# Designing a minibinder for the alkylhydroperoxidase AhpD

Target sequence: MTDWVDQLKESMPEYAKDTKLNLDSVIKRSTLDPVEAQACALAAAMSTGNGKLVTFISSNLDVAGHTVERDAAMTASSLMTMTNTWYPFVEMADDANLSGLPPQLRMNAISTHGGTTADRFEAYSLAASIVGKCHFCVKAHYDTLKKNGYTVEQLRDIGRIASVINSVAKVLNS

Starting binder: MTISERVAAIARRHGVDIDRFPIAFDMILSNLDSEPDEELDDDTVEVIAGFSKEAAEEVRALLRSR

Here is the predicted structure of the unmutated complex.
Amino acid sequence: MTDWVDQLKESMPEYAKDTKLNLDSVIKRSTLDPVEAQACALAAAMSTGNGKLVTFISSNLDVAGHTVERDAAMTASSLMTMTNTWYPFVEMADDANLSGLPPQLRMNAISTHGGTTADRFEAYSLAASIVGKCHFCVKAHYDTLKKNGYTVEQLRDIGRIASVINSVAKVLNS
Amino acid sequence: MTISERVAAIARRHGVDIDRFPIAFDMILSNLDSEPDEELDDDTVEVIAGFSKEAAEEVRALLRSR
């Protein structure tokens, strides 16, 4: 299931040697369930906008039979990319007349949470939101996961995955 | 009490854990605190129905009565 990590490392240039080593570490030595770690990576990758990286990770999850988690990670990134743009916009505008208006944005996919568990969906949402750099979204997902039993070590590992995947996505587009 | 607070109260009473999805439900519920919008109200009811059909029926009645 982690063959994609080894394959991806082979394509990484010398200037990205730390990103290469960190990719191995954050995926293979995580306190998260291995499938959850890879789905977090997919959610982060989709949030970077790197289509080749998304296809690479999602195809490997699909071949491994983890289609539910693949779909859930992509659903979480789709919803969070919208919210990661909306909430900072409202914050930066700092206008009570704007923040008092309904967003009029739909979140219908949340009713199924992409087919996975509520906790896993929130983990994927956190990974996506870290890439999106939405302060409000990150704090909300982080606090919710912590309340529902995620350890700080697990939350750190979600953050490590998102950080490294964002770096990988940049390297691959360079 | 705002409409969004009343909807949240209905959902919680029926065991819908809206606090488990804080970003999604912040946005969903915020859509309710202005002029009624039939499409967004229907969307809200349908989202809640995915968690509890009983909660959704009560929310539907509330949204129709405003």

All structures and outcomes here are computed predictions about the interface, and none has been checked by experiment.

1. I23Y+S30Q+L40E+V47L is predicted to be very harmful, leaving no reliable model of the complex. In the starting design, which is the first template, binder Ile23 sits in helix 2 among the target's Met80, Thr83, Phe136, Cys137, Ala140 and His141. Binder Ser30, Leu40 and Val47 touch target Pro103, Gln104 and Asn108, respectively. Tyrosine may be too bulky for the largely nonpolar pocket around position 23, but the four replacements cannot be judged separately. None is kept.

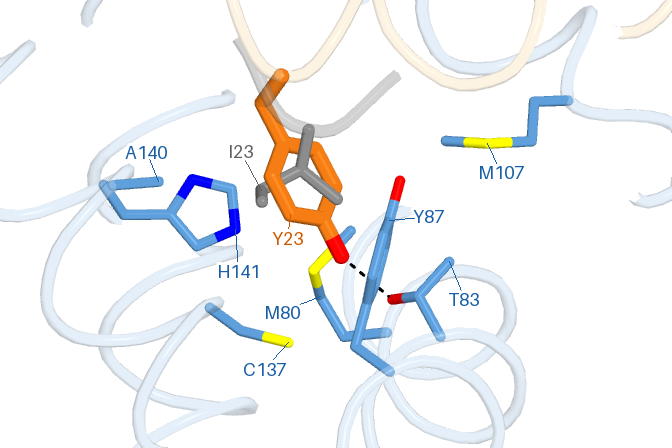
I23Y near target Met80, Thr83, Cys137, Ala140 and His141, with the old side chain in gray, the new one in orange and target residues in blue. These views use one predicted model apiece and draw its polar contacts as dashes; the text follows the consensus of the predictions, so the two can differ.

2. R20K+F21L+G50Q+F51L is expected to hurt badly, and its placement on the target is uncertain. In the template's loop before helix 2, Arg20 forms a salt bridge with target Asp119, while Phe21 lies against target Ile110, His113, Ala118 and Glu122. In binder helix 3, Phe51 meets target Ser111 and Gly50 only grazes it. Lysine preserves the charge, but each leucine gives up a broad aromatic face, which could contribute to the loss. The template stays.

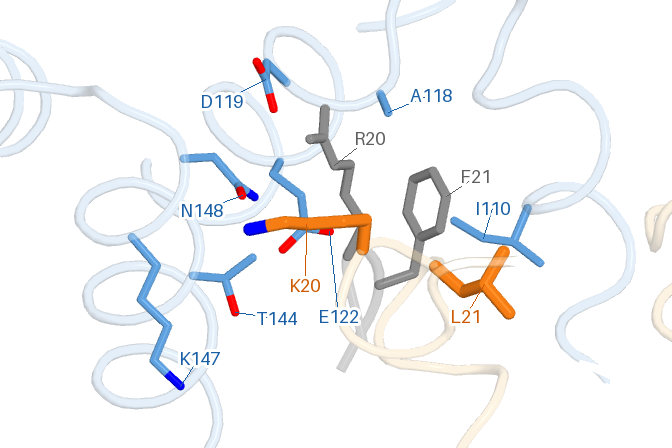
R20K+F21L, with the variant laid onto the earlier design's pose, near target Ile110, Ala118, Asp119 and Glu122.

3. F21N alone is predicted to do severe harm. The binder's ring at this position covers nonpolar surface on target Ile110 and Ala118, and with asparagine in its place no dependable binding mode emerges. A short polar amide is probably a poor substitute for that cover. This single replacement identifies binder Phe21 as an important residue, and the template retains it.

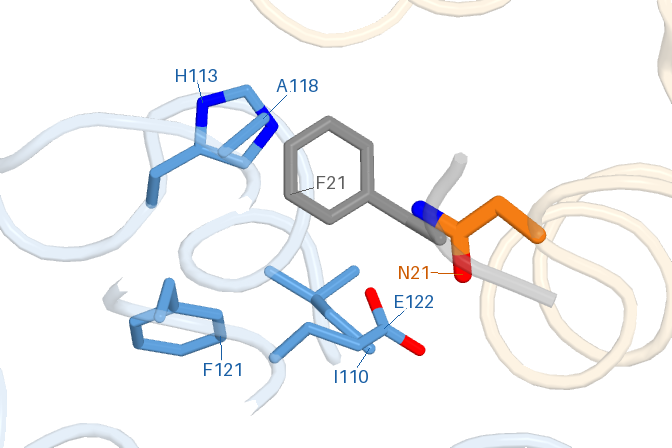
F21N beside target Ile110, His113, Ala118, Phe121 and Glu122.

4. S30R is predicted to be harmless, though it brings no clear gain. Near the end of binder helix 2, arginine rests against target Pro103 just as serine does, and its charge finds no partner. Elsewhere, binder Phe21 trades target His113 and Glu122 for Phe121. Position 30 appears to have room for a long side chain, but the template is unchanged.

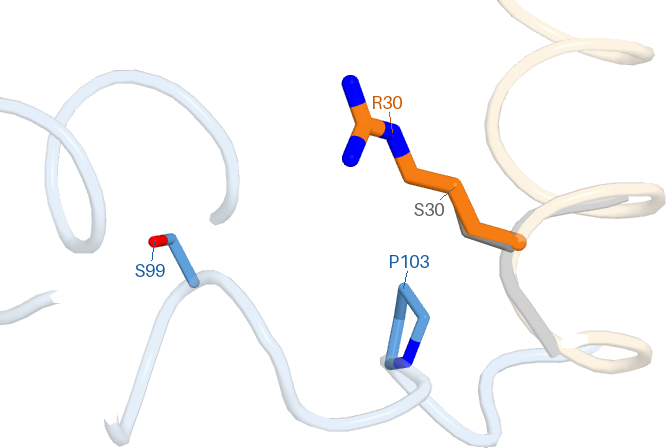
S30R with target Ser99 and Pro103.

5. L40F is expected to hurt. In binder helix 3, leucine contacts target Gln104, and phenylalanine keeps that contact while also reaching target Arg106. An aromatic ring can lie favorably against an arginine, so the contacts do not explain the poorer result. Leu40 stays in the template.

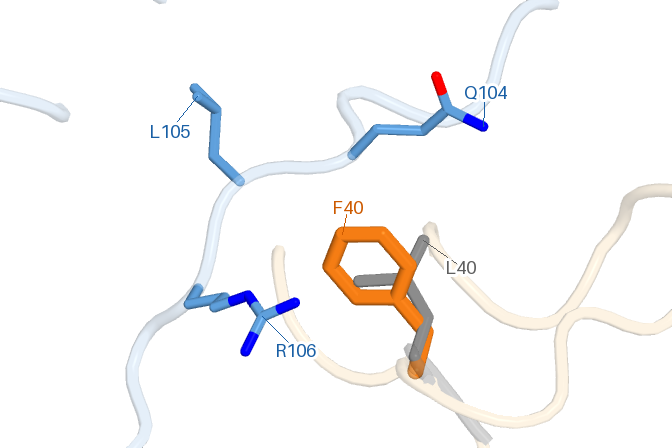
L40F next to target Gln104, Leu105 and Arg106.

6. S30R+S34G+D43T+S52N is predicted to be helpful and becomes the template. Binder Arg30 maintains the contact with target Pro103, while Gly34, in the following loop, gives up serine's contact with target Pro102. In binder helix 3, Thr43 still touches target Arg106 but loses aspartate's salt bridge to it and the hydrogen bond to target Asn108. Binder position 52 has no lasting contact before or after. Binder Phe51 gains target Ile110, and Phe21 shifts toward target Phe121 as it does with S30R alone. Since S30R is neutral by itself, the benefit presumably needs at least one of the other replacements, but the contacts do not reveal which. The Asp43 salt bridge is dispensable in this setting.

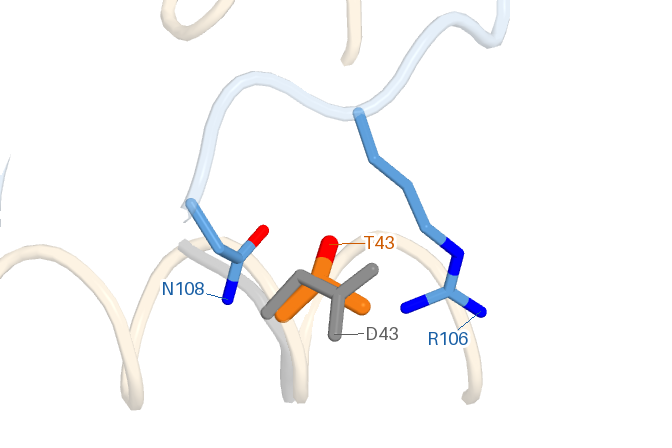
D43T with target Arg106 and Asn108.

7. R20L+P22Q+A24L+D26M is expected to hurt greatly, with no trustworthy bound arrangement. Leucine cannot reproduce the salt bridge from binder Arg20 to target Asp119, nor methionine the hydrogen bond from binder Asp26 to target Tyr87. Larger side chains also replace binder Pro22, which lies against target Ala140 and Thr144, and binder Ala24, which faces target Ile110. Lost polar pairings and crowding at the start of helix 2 are both plausible causes. The variant is dropped.

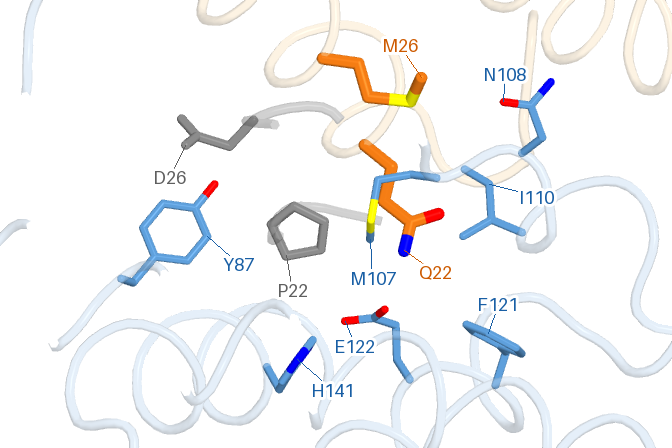
P22Q+D26M, with the variant laid onto the earlier design's pose, near target Tyr87, Ile110, Phe121 and His141.

8. For R20Q+F21H+A24L+D26E, the prediction is a large harmful effect. Binder Gln20 leaves target Ala118 and Asp119, touching Lys147 and hydrogen bonding to Thr144 and Asn148 instead. Binder His21 holds no stable contact, so the patch formed by target Ile110, Ala118 and Phe121 loses its ring. Binder Leu24 adds target Met107, while Glu26 stays beside target Tyr87 without the hydrogen bond. New polar contacts, including a salt bridge from binder Asp17 to target Lys147, apparently do not make up for these losses. Blame cannot be assigned to one replacement, and the template stands.

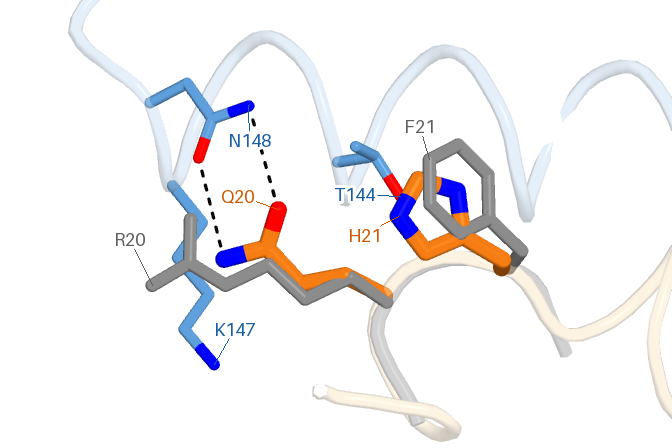
R20Q+F21H, with the old binder laid onto the new pose, near target Thr144, Lys147 and Asn148.

9. I23F+F25W+N31F+T43E is predicted to be strongly harmful, and the model cannot place it with confidence. Three replacements add bulk to binder helix 2: at position 23 in the target pocket, at 25 beside target Ile110, and at 31, where asparagine hydrogen bonds to the backbone of target Gln104 and Leu105. A phenylalanine side chain cannot make those bonds. Binder Glu43 could in principle pair with target Arg106, but any such benefit is not visible here. All four are discarded.

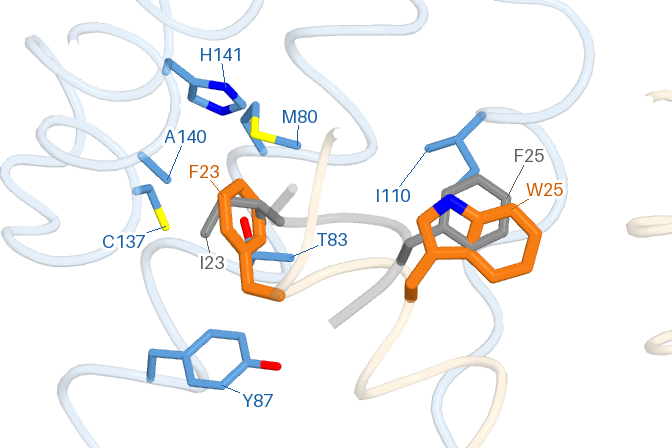
I23F+F25W near target Met80, Thr83, Ile110, Ala140 and His141.

10. F21I is expected to hurt severely. Isoleucine is hydrophobic, yet it keeps none of phenylalanine's contacts with target Ile110, Ala118 and Phe121. The binder shifts: its Arg20 moves from target Asp119 toward Lys147, and its Pro22 leaves target Ala140. This suggests that the ring's reach and flat shape help position the whole loop. Phe21 remains in the template.

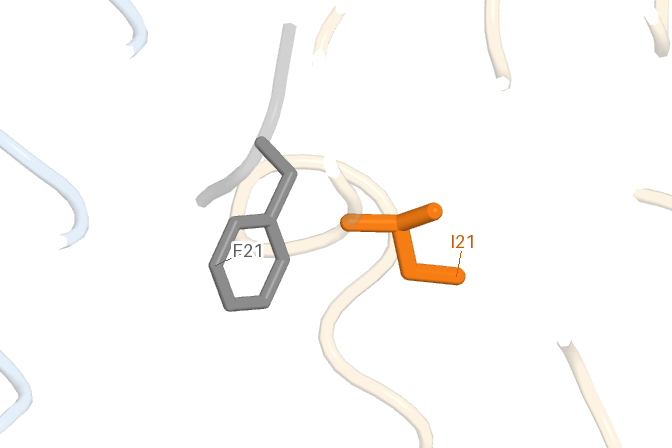
F21I, with the old binder laid onto the new pose and no target residue close enough to be drawn.

11. D26A is predicted to be harmful. In binder helix 2, aspartate lies against target Tyr87 and hydrogen bonds to it, whereas alanine only brushes it. Binder Arg30 gains hydrogen bonds to the backbone of target Ser99, Gly100 and Leu101, but these seem not to compensate. The tyrosine hydroxyl probably benefits from a polar partner, and Asp26 is retained.

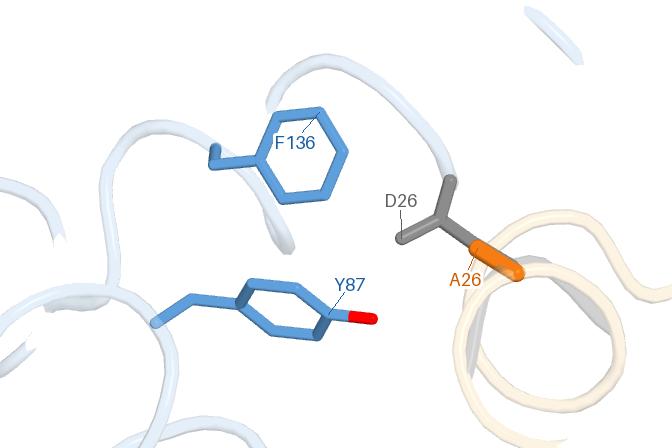
D26A with target Tyr87 and Phe136.

12. With F21L, the design is expected to be badly hurt. Like isoleucine, leucine loses hold of target Ile110, Ala118 and Phe121. The binder moves in a similar way, breaking the salt bridge between its Arg20 and target Asp119. This replacement could by itself account for the loss in variant 2. Taken together, the asparagine, isoleucine, leucine and histidine variants suggest that position 21 needs a large nonpolar ring, so the template keeps phenylalanine.

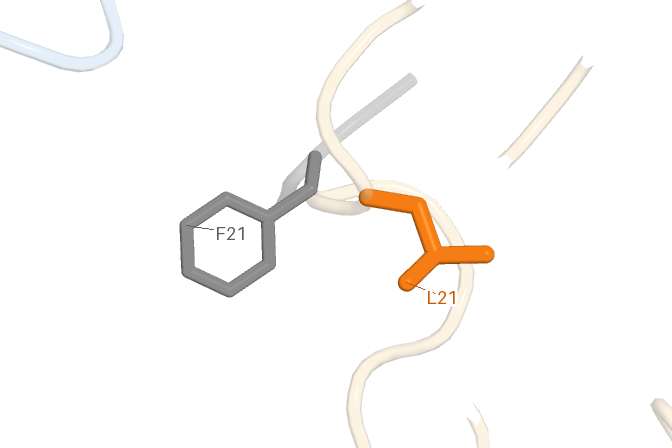
F21L, with the old binder laid onto the new pose and no target residue near enough to appear.

13. I23M is predicted to be very harmful. Methionine touches the same pocket residues as isoleucine and also reaches target Tyr87, but the binder's neighboring contacts suffer. Its Phe21 loses target Ala118, its Pro22 loses target Thr144, and its Met27 loses a backbone hydrogen bond with target Tyr87. The longer, flexible side chain may seat helix 2 less well, despite some new contacts farther along the binder. Ile23 stays.

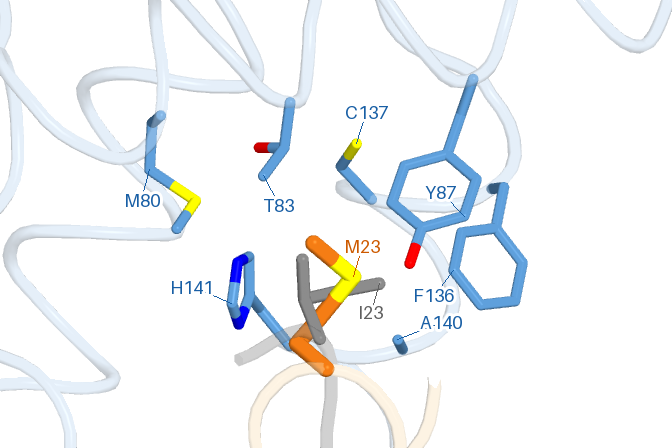
I23M among target Met80, Thr83, Tyr87, Phe136, Cys137, Ala140 and His141.

14. L40F, now made on the template from variant 6, is expected to help and is carried forward. Where leucine reaches only target Gln104, the ring spans Gln104, Leu105 and Arg106. In variant 5 the same replacement misses Leu105 and is predicted to hurt. Binder position 43, about one helical turn away, now holds threonine instead of aspartate, which may let the ring settle against the target loop. The two templates differ at other positions too, so that link remains an inference.

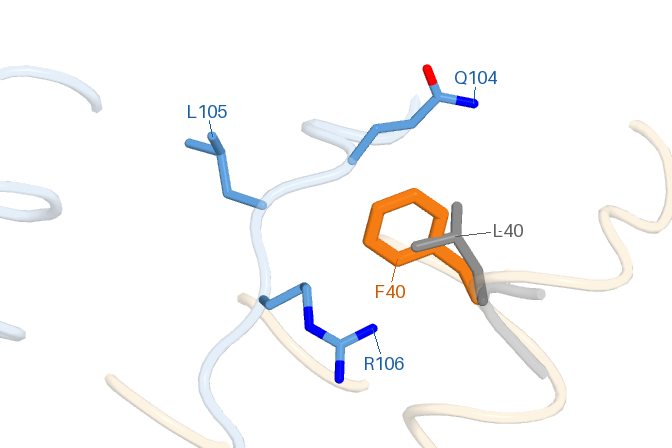
L40F alongside target Gln104, Leu105 and Arg106.

15. F21L+A24R+D33E+V47I is predicted to do great harm and yields no credible docked structure. Binder Arg24 brings a long, charged side chain to a position facing target Ile110. The other two new replacements are conservative, at binder Asp33, which skims target Gly100 and Pro102, and Val47, which touches target Asn108. F21L is already very damaging alone, so little can be learned about its companions. The template is unchanged.

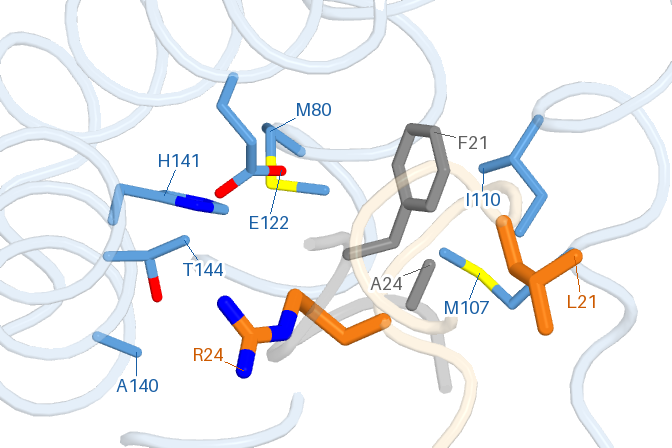
A24R+F21L, with the variant laid onto the earlier design's pose, near target Met107, Ile110, Glu122 and His141.

16. I23V is expected to make little difference. Valine keeps target Met80, Thr83, Cys137 and His141 but no longer reaches Phe136 or Ala140, while binder Asp26 picks up Phe136. Set beside the methionine result, this suggests that the pocket suits a compact, β-branched side chain and tolerates a slightly smaller one. With no clear gain, the template keeps Ile23.

The best design is variant 14, which carries S30R+S34G+L40F+D43T+S52N. Its interface is confidently modelled and is predicted to be far better than that of the starting binder.

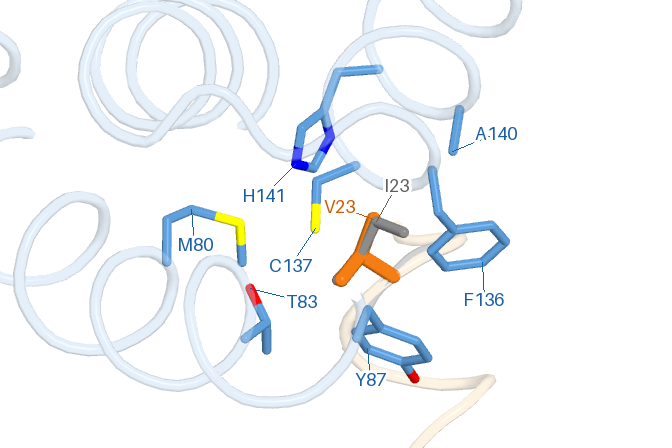
I23V among target Met80, Thr83, Phe136, Cys137, Ala140 and His141.

Final binder: MTISERVAAIARRHGVDIDRFPIAFDMILRNLDGEPDEEFDDTTVEVIAGFNKEAAEEVRALLRSR

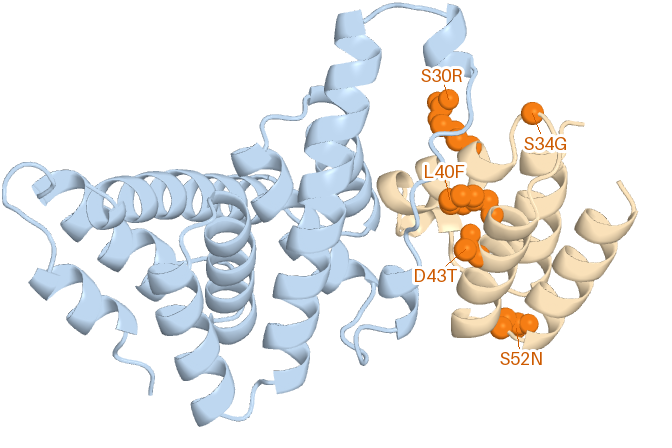
The whole final complex, with the target in pale blue, the binder in pale orange and the side chains that differ from the start as orange spheres.

The predictions favor a binder anchored by helix 2 and the loop before it. The best-supported requirements are phenylalanine at binder position 21, against target Ile110, Ala118 and Phe121, and isoleucine or valine at 23, in the pocket around target Met80, Thr83, Cys137 and His141. Binder Asp26 supplies a useful hydrogen bond to target Tyr87. The best design also retains Arg20 paired with target Asp119, Met27 spread between target Trp86, Tyr87 and Met107, and Asn31 bonded to the backbone of target Gln104 and Leu105, although none of these three is tested alone.

There appears to be more freedom along the target loop from Pro102 to Met107. Binder position 30 accepts serine or arginine, and phenylalanine at 40 is favored once the replacements of variant 6 are present. Target Arg106 forms salt bridges with binder Glu39 and Glu46 in the final model, with no need for an acid at 43. The predictions argue against smaller or polar residues at binder position 21, methionine at 23 and alanine at 26, and less directly against aromatic residues at 23. New contacts elsewhere are not expected to repay the loss of fit at these anchors.